Sequence edits in a minibinder designed against an archaeal elongation factor EFG domain-containing protein

The target is an elongation factor EFG domain-containing protein from a Candidatus Lokiarchaeota archaeon.

Target sequence: MILICIEFSPFGEMVEIDAQLVLLEPIYQTTIQIPPELIKKALNLLAKYQLKVNKVFQDNEYQTLIDFFMPVRYAMDFTEDIRNKTSGRAFWQNIFHSFQPVPSDIMDTIISDIRFRKGLSW

Starting binder sequence: DNVRFPKLSRDEQLAYLNSILAELKRFLQEIWDVMQEKRRRGEKVSDRLRGIYNFTFGSIMTVKFLIEMVKKGVKFKAKFERVPVNLH

Predicted complex (target, then binder):
Amino acid sequence: MILICIEFSPFGEMVEIDAQLVLLEPIYQTTIQIPPELIKKALNLLAKYQLKVNKVFQDNEYQTLIDFFMPVRYAMDFTEDIRNKTSGRAFWQNIFHSFQPVPSDIMDTIISDIRFRKGLSW
Amino acid sequence: DNVRFPKLSRDEQLAYLNSILAELKRFLQEIWDVMQEKRRRGEKVSDRLRGIYNFTFGSIMTVKFLIEMVKKGVKFKAKFERVPVNLH
């Protein structure tokens, strides 16, 4: 497994501080498109993943759009769940949005203590 | 010691990132194959194994983004650490 630590420095201060490399994960901005009668199922699924809704928007009589952010590591499981919960009537689009630090509990679950044994300075 | 990414030229950075991307794709396929073998045997795929797969998929997206940043001339520091993981 490859851990990726990144620091973006678009405007470098001339102060020489040891930059702390942070383990980041990519975040999607996701839009799902569903029949309006399925909005409750979609919102319940977002709550299961502890995801906050950015916007709910009824596009027309037959379609509602739900916009939210989610870690890319959720995308496969979420896609499978939304397809099952909507009986294949959901469409979605994922667009890269940003990075955020990987939560420490996720790191412990997936990576174990191997990172700490290698003496990574963070 | 890992390759010191910020000291590489742009072309060297792209070559290195594409090498990392290929490595991640091979690892993703390896995880997938383990998961499929478990399913074929009627065994449950553990949350840990699914987590490793999903995290690796996210890492692939990160490297694809970094390739685009290098192409755009955006400067950044990066470190790539290989960590052994038991898939069985």

All structures and binding outcomes described here are computational estimates, and none has been measured.

1. The edits N54K, G58I and R82Y together rank far lower than the starting design, which remains the incumbent. In the binder's second helix, Asn54 rests against target Arg73 and hydrogen-bonds to its backbone and to target Asp77. Binder Gly58, a turn further along, only grazes target Pro26 and Val72, while Arg82, on the binder's strand, has marginal contact with target Met1 and Ile2. The candidate has no reliably predicted pose. Lysine may be too long for the asparagine's hydrogen bonds, and isoleucine may crowd the space that glycine leaves, but no single edit can be blamed.

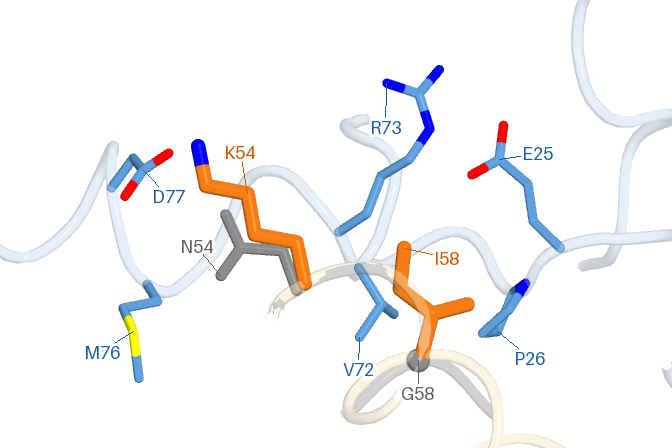
G58I and N54K laid onto the earlier design's pose near target Pro26, Val72, Arg73 and Asp77, with old side chains gray, new ones orange and target residues blue. Each close-up shows one of several predicted models, with close polar atoms joined by dashes; the text follows the consensus of the predictions, so the two can differ.

2. K77R ranks about level with the incumbent and is not retained. Lys77, on the binder's strand, pairs through its backbone with target Glu7. Arginine preserves that bond, forms a salt bridge with Glu7, lies against target Glu7 and Leu21, and hydrogen-bonds to the backbone of target Ala19. Elsewhere, binder Arg50 loses its salt bridge to target Glu80. The gains and the loss may cancel, or these polar contacts may contribute little.

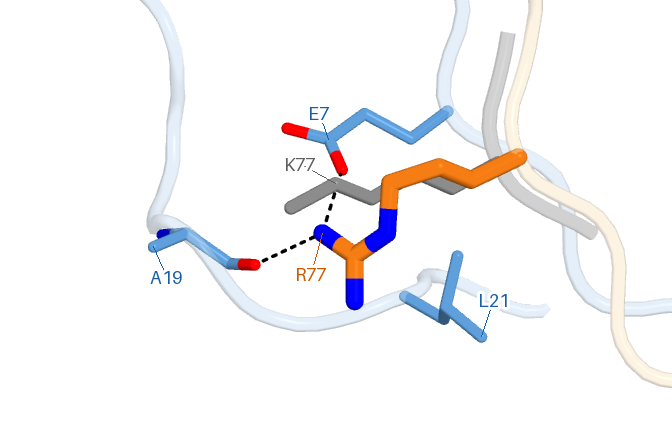
K77R with target Glu7, Ala19 and Leu21.

3. F80G is strongly disfavored by the calculation. Phe80 projects from the binder's strand onto target Ile2 and Ile4, and with glycine in its place the complex cannot be modelled with confidence. The edit removes a large nonpolar surface and makes the backbone more flexible, so it probably undermines both the packing and the strand's ability to pair with the target. The incumbent stands.

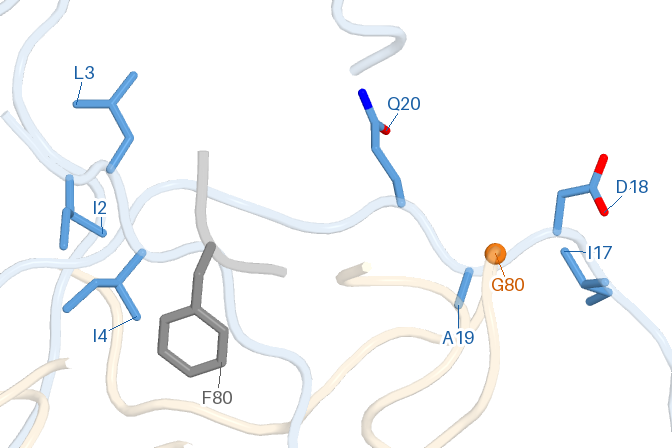
F80G laid onto the earlier design's pose, with target Ile2, Leu3 and Ile4.

4. E81W is inferior by the score and is discarded. Binder Glu81 makes a main-chain hydrogen bond with target Leu3, and its side chain lies against target Leu120. A tryptophan might seem a good partner for leucine, yet the candidate yields no dependable pose. The rigid indole may fit poorly beside the paired strands, or the negative charge may be useful; there are no new contacts from which to decide.

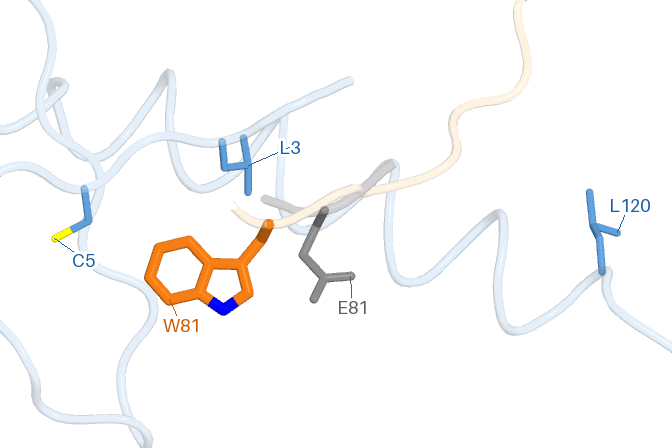
E81W with target Leu3, Cys5 and Leu120.

5. The combination of L24F, G58A and L66Y is expected to hurt, so the incumbent is unchanged. Leu24, in the binder's first helix, contacts target Ile2. In the second helix, Gly58 sits close to target Pro26 and Val72, and Leu66 meets target Ile6 and Phe8. Each edit adds bulk, and tyrosine also brings a hydroxyl to a nonpolar patch. The candidate's placement is uncertain, which is consistent with overfilling the interface but does not show where.

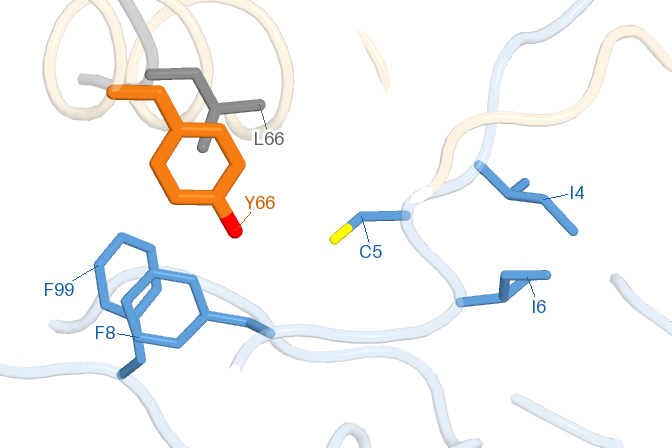
L66Y with target Ile4, Ile6, Phe8 and Phe99.

6. I20V leaves the ranking essentially unchanged and is not adopted. Ile20, in the binder's first helix, presses against target Ile2, which the shorter valine scarcely reaches. Binder Lys79 also loses its contact with target Leu21. Because binder Glu23, Leu24 and Phe80 also surround target Ile2, the missing carbon at position 20 may be dispensable.

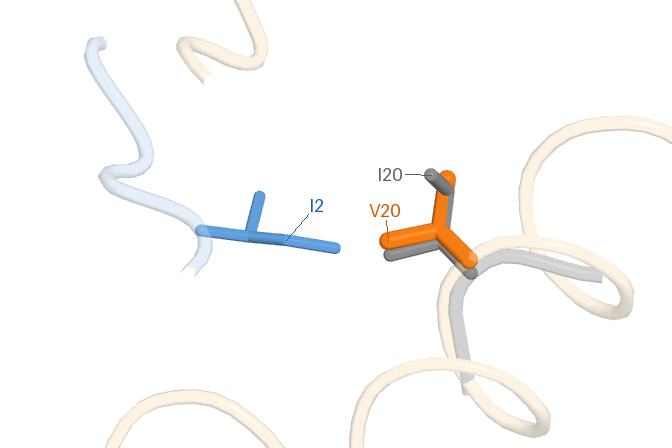
I20V with target Ile2.

7. F27Y ranks lower than the incumbent, which is kept. Phe27, in the binder's first helix, covers target Met1. Tyrosine differs only by a hydroxyl, yet the prediction no longer settles on a trustworthy pose. A plausible reading is that the ring occupies a snug, nonpolar site with neither room nor a hydrogen-bond partner for the added group.

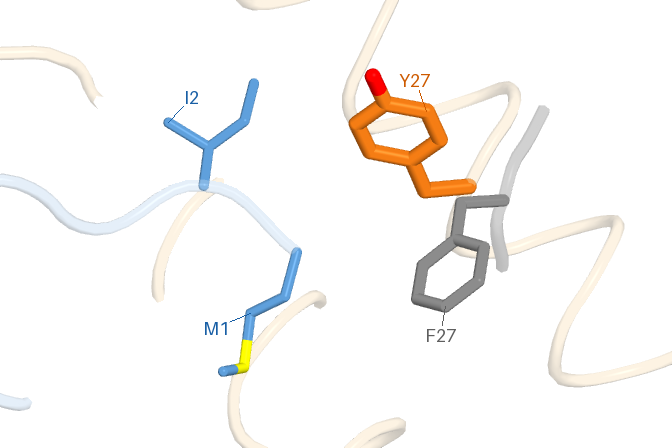
F27Y with target Met1 and Ile2.

8. L24A, F27E and I31L are together expected to hurt greatly, and none is carried forward. All lie in the binder's first helix, where Leu24 contacts target Ile2, Phe27 contacts target Met1, and Ile31 has no consistent partner on the target. No credible pose emerges. Shortening Leu24 and placing a charge at position 27 would strip nonpolar cover from the target's N-terminus, a likely cause, although the edits are not separated.

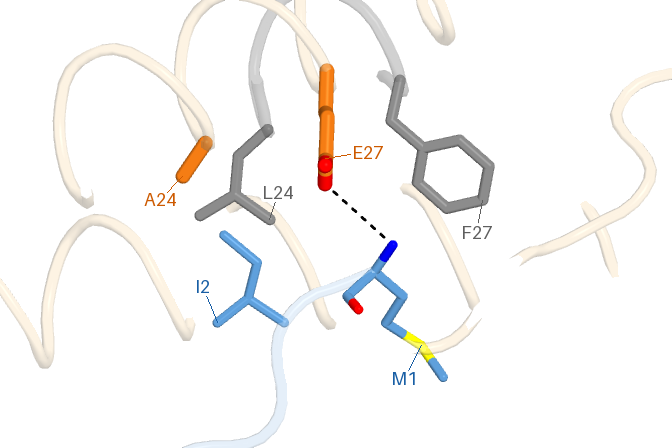
F27E and L24A with target Met1 and Ile2.

9. M61V is strongly favored by the calculation and gives a new incumbent. Met61, in the binder's second helix, packs only against target Val72. Valine keeps that contact and also engages target Pro26 and Tyr28, while binder Arg50 gives up its salt bridge to target Glu80. That a smaller side chain reaches more of the target suggests that the compact, branched valine fits this hydrophobic recess better than the long, flexible methionine, perhaps letting the helix sit closer.

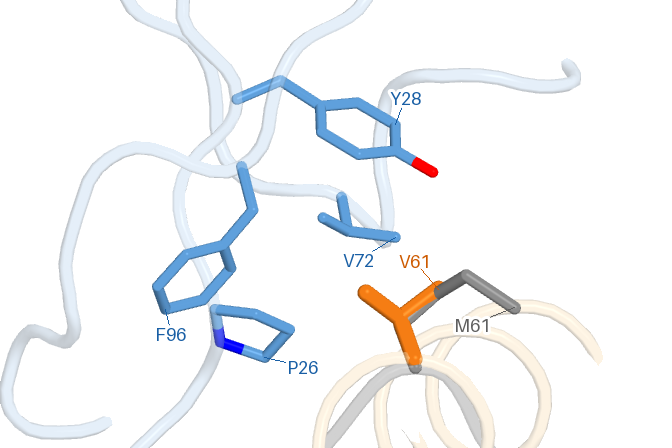
M61V with target Pro26, Tyr28, Val72 and Phe96.

10. The candidate carrying N54Y, M69S and P84M is far inferior by the score to the M61V incumbent and is set aside. Binder Tyr54 retains the asparagine's contact with target Arg73 and its hydrogen bond to target Asp77, and adds packing against target Met76 and Asp77. Binder Ser69 loses the methionine's faint contact with target Phe8. In the loop after the binder's strand, Met84 just brushes target Ile114, whereas proline had no regular partner. These contacts do not explain so large a drop; strain around the tyrosine and loss of the proline's rigidity are both possible.

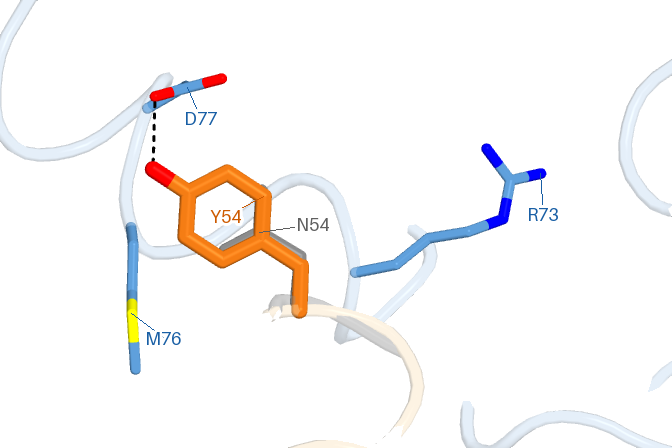
N54Y with target Arg73, Met76 and Asp77.

11. N54R alone ranks far lower, leaving the incumbent in place. Binder Arg54 lies against target Arg73 and Tyr74 and replaces the asparagine's hydrogen bond to target Asp77 with a salt bridge. Binder Arg50, however, loses its own bridge to that aspartate. The new arginine thus appears to displace an existing interaction while bringing positive charge next to target Arg73. Along with the lysine and tyrosine candidates, this suggests that position 54 suits a small, neutral, polar side chain.

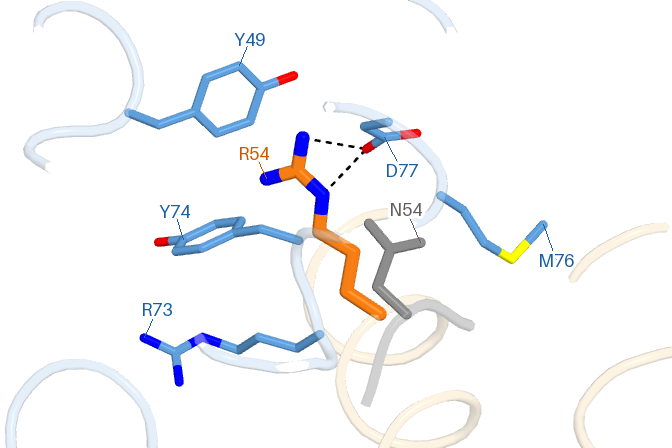
N54R with target Arg73, Tyr74, Met76 and Asp77.

12. K77R, now made in the M61V background, is superior by the score and joins the incumbent. Binder Lys77 here bonds to the backbones of target Glu7 and Val15, and arginine keeps only the main-chain pairing with Glu7. The contacts do not account for the improvement. The same edit was neutral in candidate 2, so its value may depend on the rest of the design or on small differences in the modelled pose.

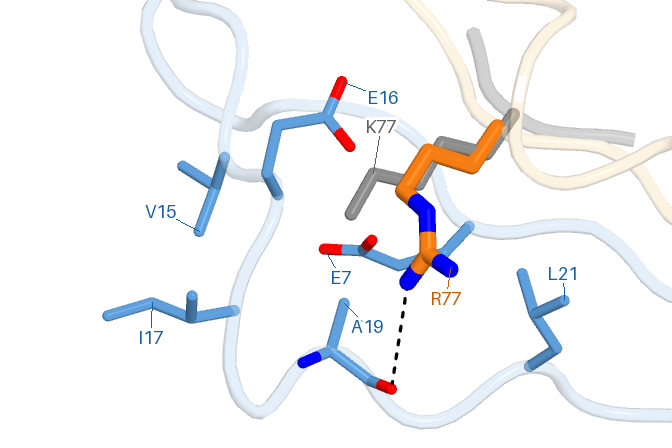
K77R with target Glu7, Val15, Ala19 and Leu21.

13. F27E, L66F and F76M are jointly disfavored by a wide margin, and the incumbent is retained. Binder Glu27 only skims target Met1 and Ile2, in place of the phenylalanine's firm contact with Met1. Binder Phe66 meets target Phe99 instead of the leucine's partners, Ile6 and Phe8. On the binder's strand, Met76 loses the phenylalanine's contact with target Phe8 and comes only lightly against target Ser9. Hydrophobic packing therefore thins at both ends of the target's first strand, though each edit's share of the loss is unknown.

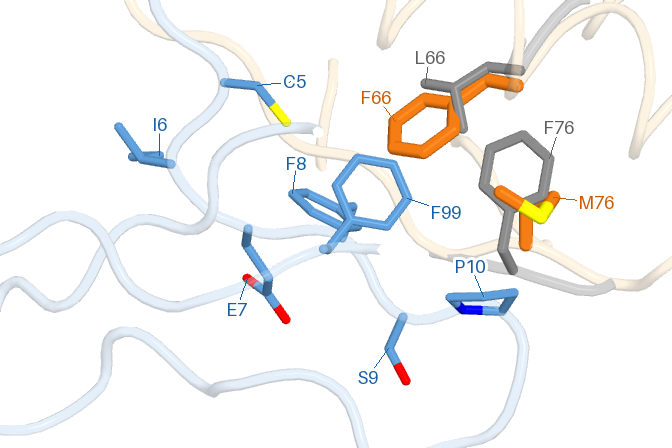
L66F and F76M with target Ile6, Phe8, Ser9 and Phe99.

14. L66I is expected to hurt substantially and is dropped. Binder Leu66 sits firmly on target Ile6 and Phe8, whereas isoleucine makes only glancing contact with target Ile4 and Ile6. The two residues are isomers, so shape is the likely issue: isoleucine branches nearer the backbone and presents less bulk at its tip. The tyrosine and phenylalanine candidates, although they carry other edits, are also consistent with a site closely matched to leucine.

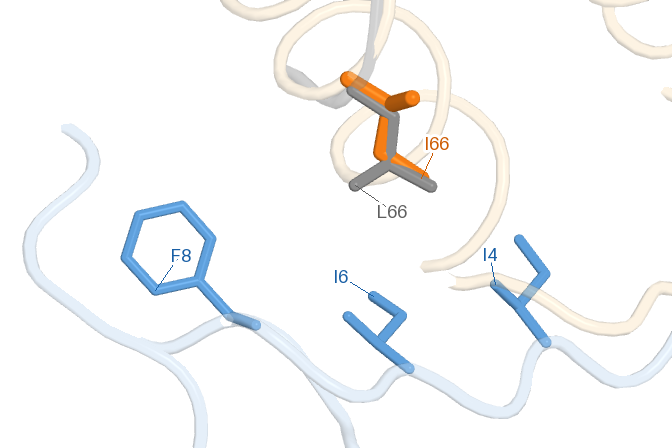
L66I with target Ile4, Ile6 and Phe8.

15. F27L is disfavored by the calculation, and binder Phe27 stays. Leucine still contacts target Met1, so no change of partner explains the result. It may offer less surface than the flat ring, which can also interact favorably with a methionine sulfur. Since tyrosine also ranks lower, this site appears to prefer a side chain that is both aromatic and wholly nonpolar.

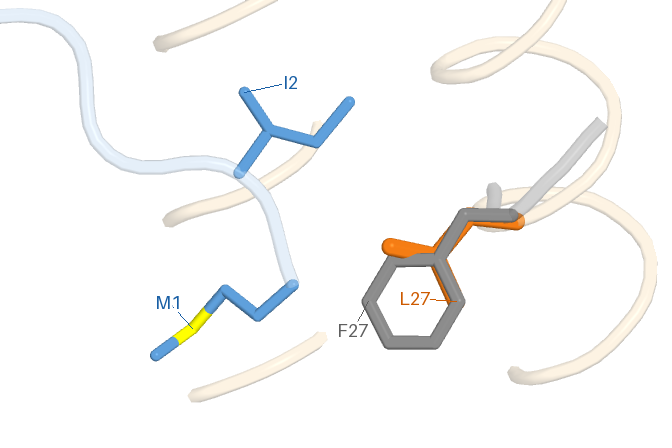
F27L with target Met1 and Ile2.

16. With F57M, E81K and V85R, the candidate ranks far below the incumbent and is not kept. Binder Met57 largely loses the phenylalanine's packing on target Val72. Binder Lys81 maintains the backbone bond to target Leu3 but reverses the side-chain charge. Binder Arg85 keeps the valine's contact with target Met1, loses that with target Ile114, and hydrogen-bonds to the backbone of target Ile110. Elsewhere, binder Met35 and Arg50 gain contact with target Met76, binder Arg39 bridges to target Glu80, and binder Phe55 leaves target Val102. The pose may have shifted, with the new contacts failing to repay the lost nonpolar packing.

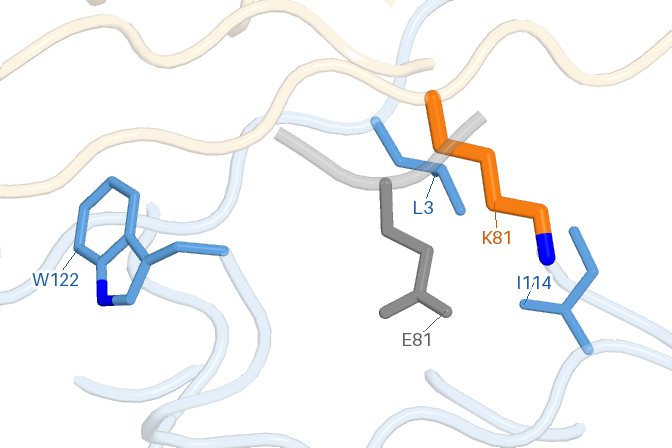
E81K with target Leu3, Ile114 and Trp122.

17. F55L, F76S and K79V form a candidate that is markedly inferior by the score, so the incumbent holds. Phe55, in the binder's second helix, spans target Met1, Leu3, Val102 and Ile110, of which leucine reaches only Met1 and Ile110. Binder Ser76 loses the packing on target Phe8. Binder Val79 preserves both the lysine's backbone bond to target Cys5 and its contact with target Leu21, and binder Asn54 regains a hydrogen bond to the backbone of target Arg73. Loss of the two aromatic rings is the likeliest explanation, though neither is tested alone.

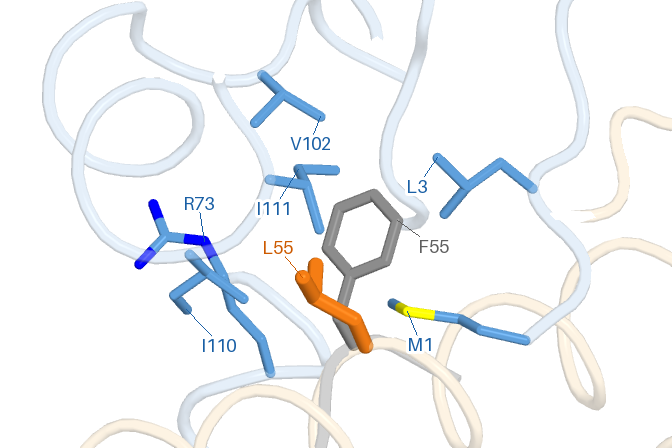
F55L with target Met1, Leu3, Val102 and Ile110.

18. I31A, Y53H and K79R together are expected to help, and all are carried into the new incumbent. Binder position 31 has no lasting target contact as either isoleucine or alanine. His53, in the binder's second helix, contacts target Met76 as tyrosine did. Binder Arg79 keeps the backbone pairing with target Cys5 and exchanges the lysine's contact with target Leu21 for hydrogen bonds to the backbones of target Lys118 and Gly119. A guanidinium group is well suited to donating such bonds to loop carbonyls, but the gain cannot be assigned to this edit alone.

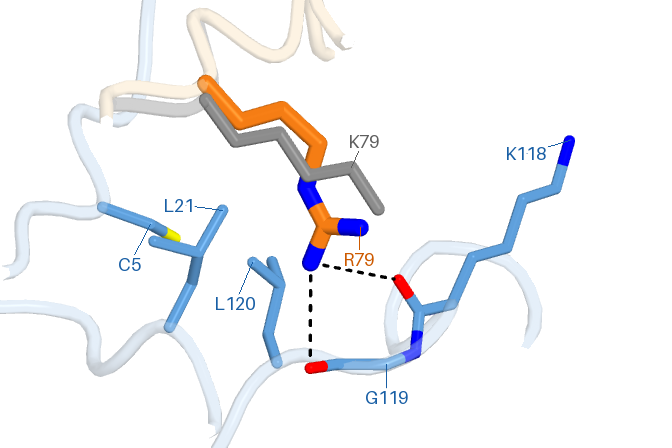
K79R with target Cys5, Leu21, Lys118 and Gly119.

Candidate 18 is the best design overall. It carries I31A, Y53H, M61V, K77R and K79R, ranks far higher than the starting design, and has a confidently predicted interface. In its final model, binder Arg77 forms a salt bridge with target Glu7 and rests against target Leu21.

Final binder sequence: DNVRFPKLSRDEQLAYLNSILAELKRFLQEAWDVMQEKRRRGEKVSDRLRGIHNFTFGSIVTVKFLIEMVKKGVKFRARFERVPVNLH

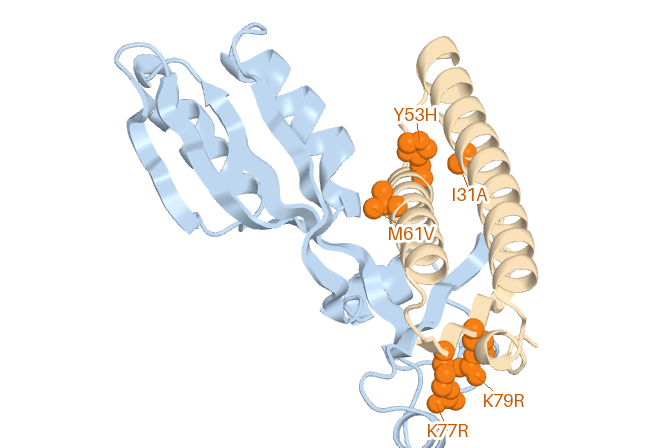
The whole final complex, with the target pale blue, the binder pale orange and the side chains that differ from the start shown as orange spheres.

For this target, the predictions favor a binder strand that pairs with the target's first strand, binder residues 77, 79, 81 and 83 making backbone bonds to target Glu7, Cys5, Leu3 and Met1. Around that pairing they favor closely fitted nonpolar side chains: Phe27 on target Met1, Phe80 on target Ile2 and Ile4, Leu66 on target Ile6 and Phe8, and a compact Val61 against target Pro26, Tyr28 and Val72. Binder Phe55, Phe57 and Phe76 also appear worth keeping, although they are altered only in combinations, and Phe65 covers target Phe8, Phe96 and Phe99 but is never varied. Among polar positions, the calculations favor a small, neutral Asn54 beside target Arg73, sharing target Asp77 with binder Arg50. With less certainty, they favor arginines at binder positions 77 and 79, facing target Glu7 and the Lys118–Gly119 loop. They disfavor glycine at binder position 80, tryptophan at 81, long or bulky residues at 54, even conservative replacements at 27 and 66, and added polar contacts that come at the cost of hydrophobic packing.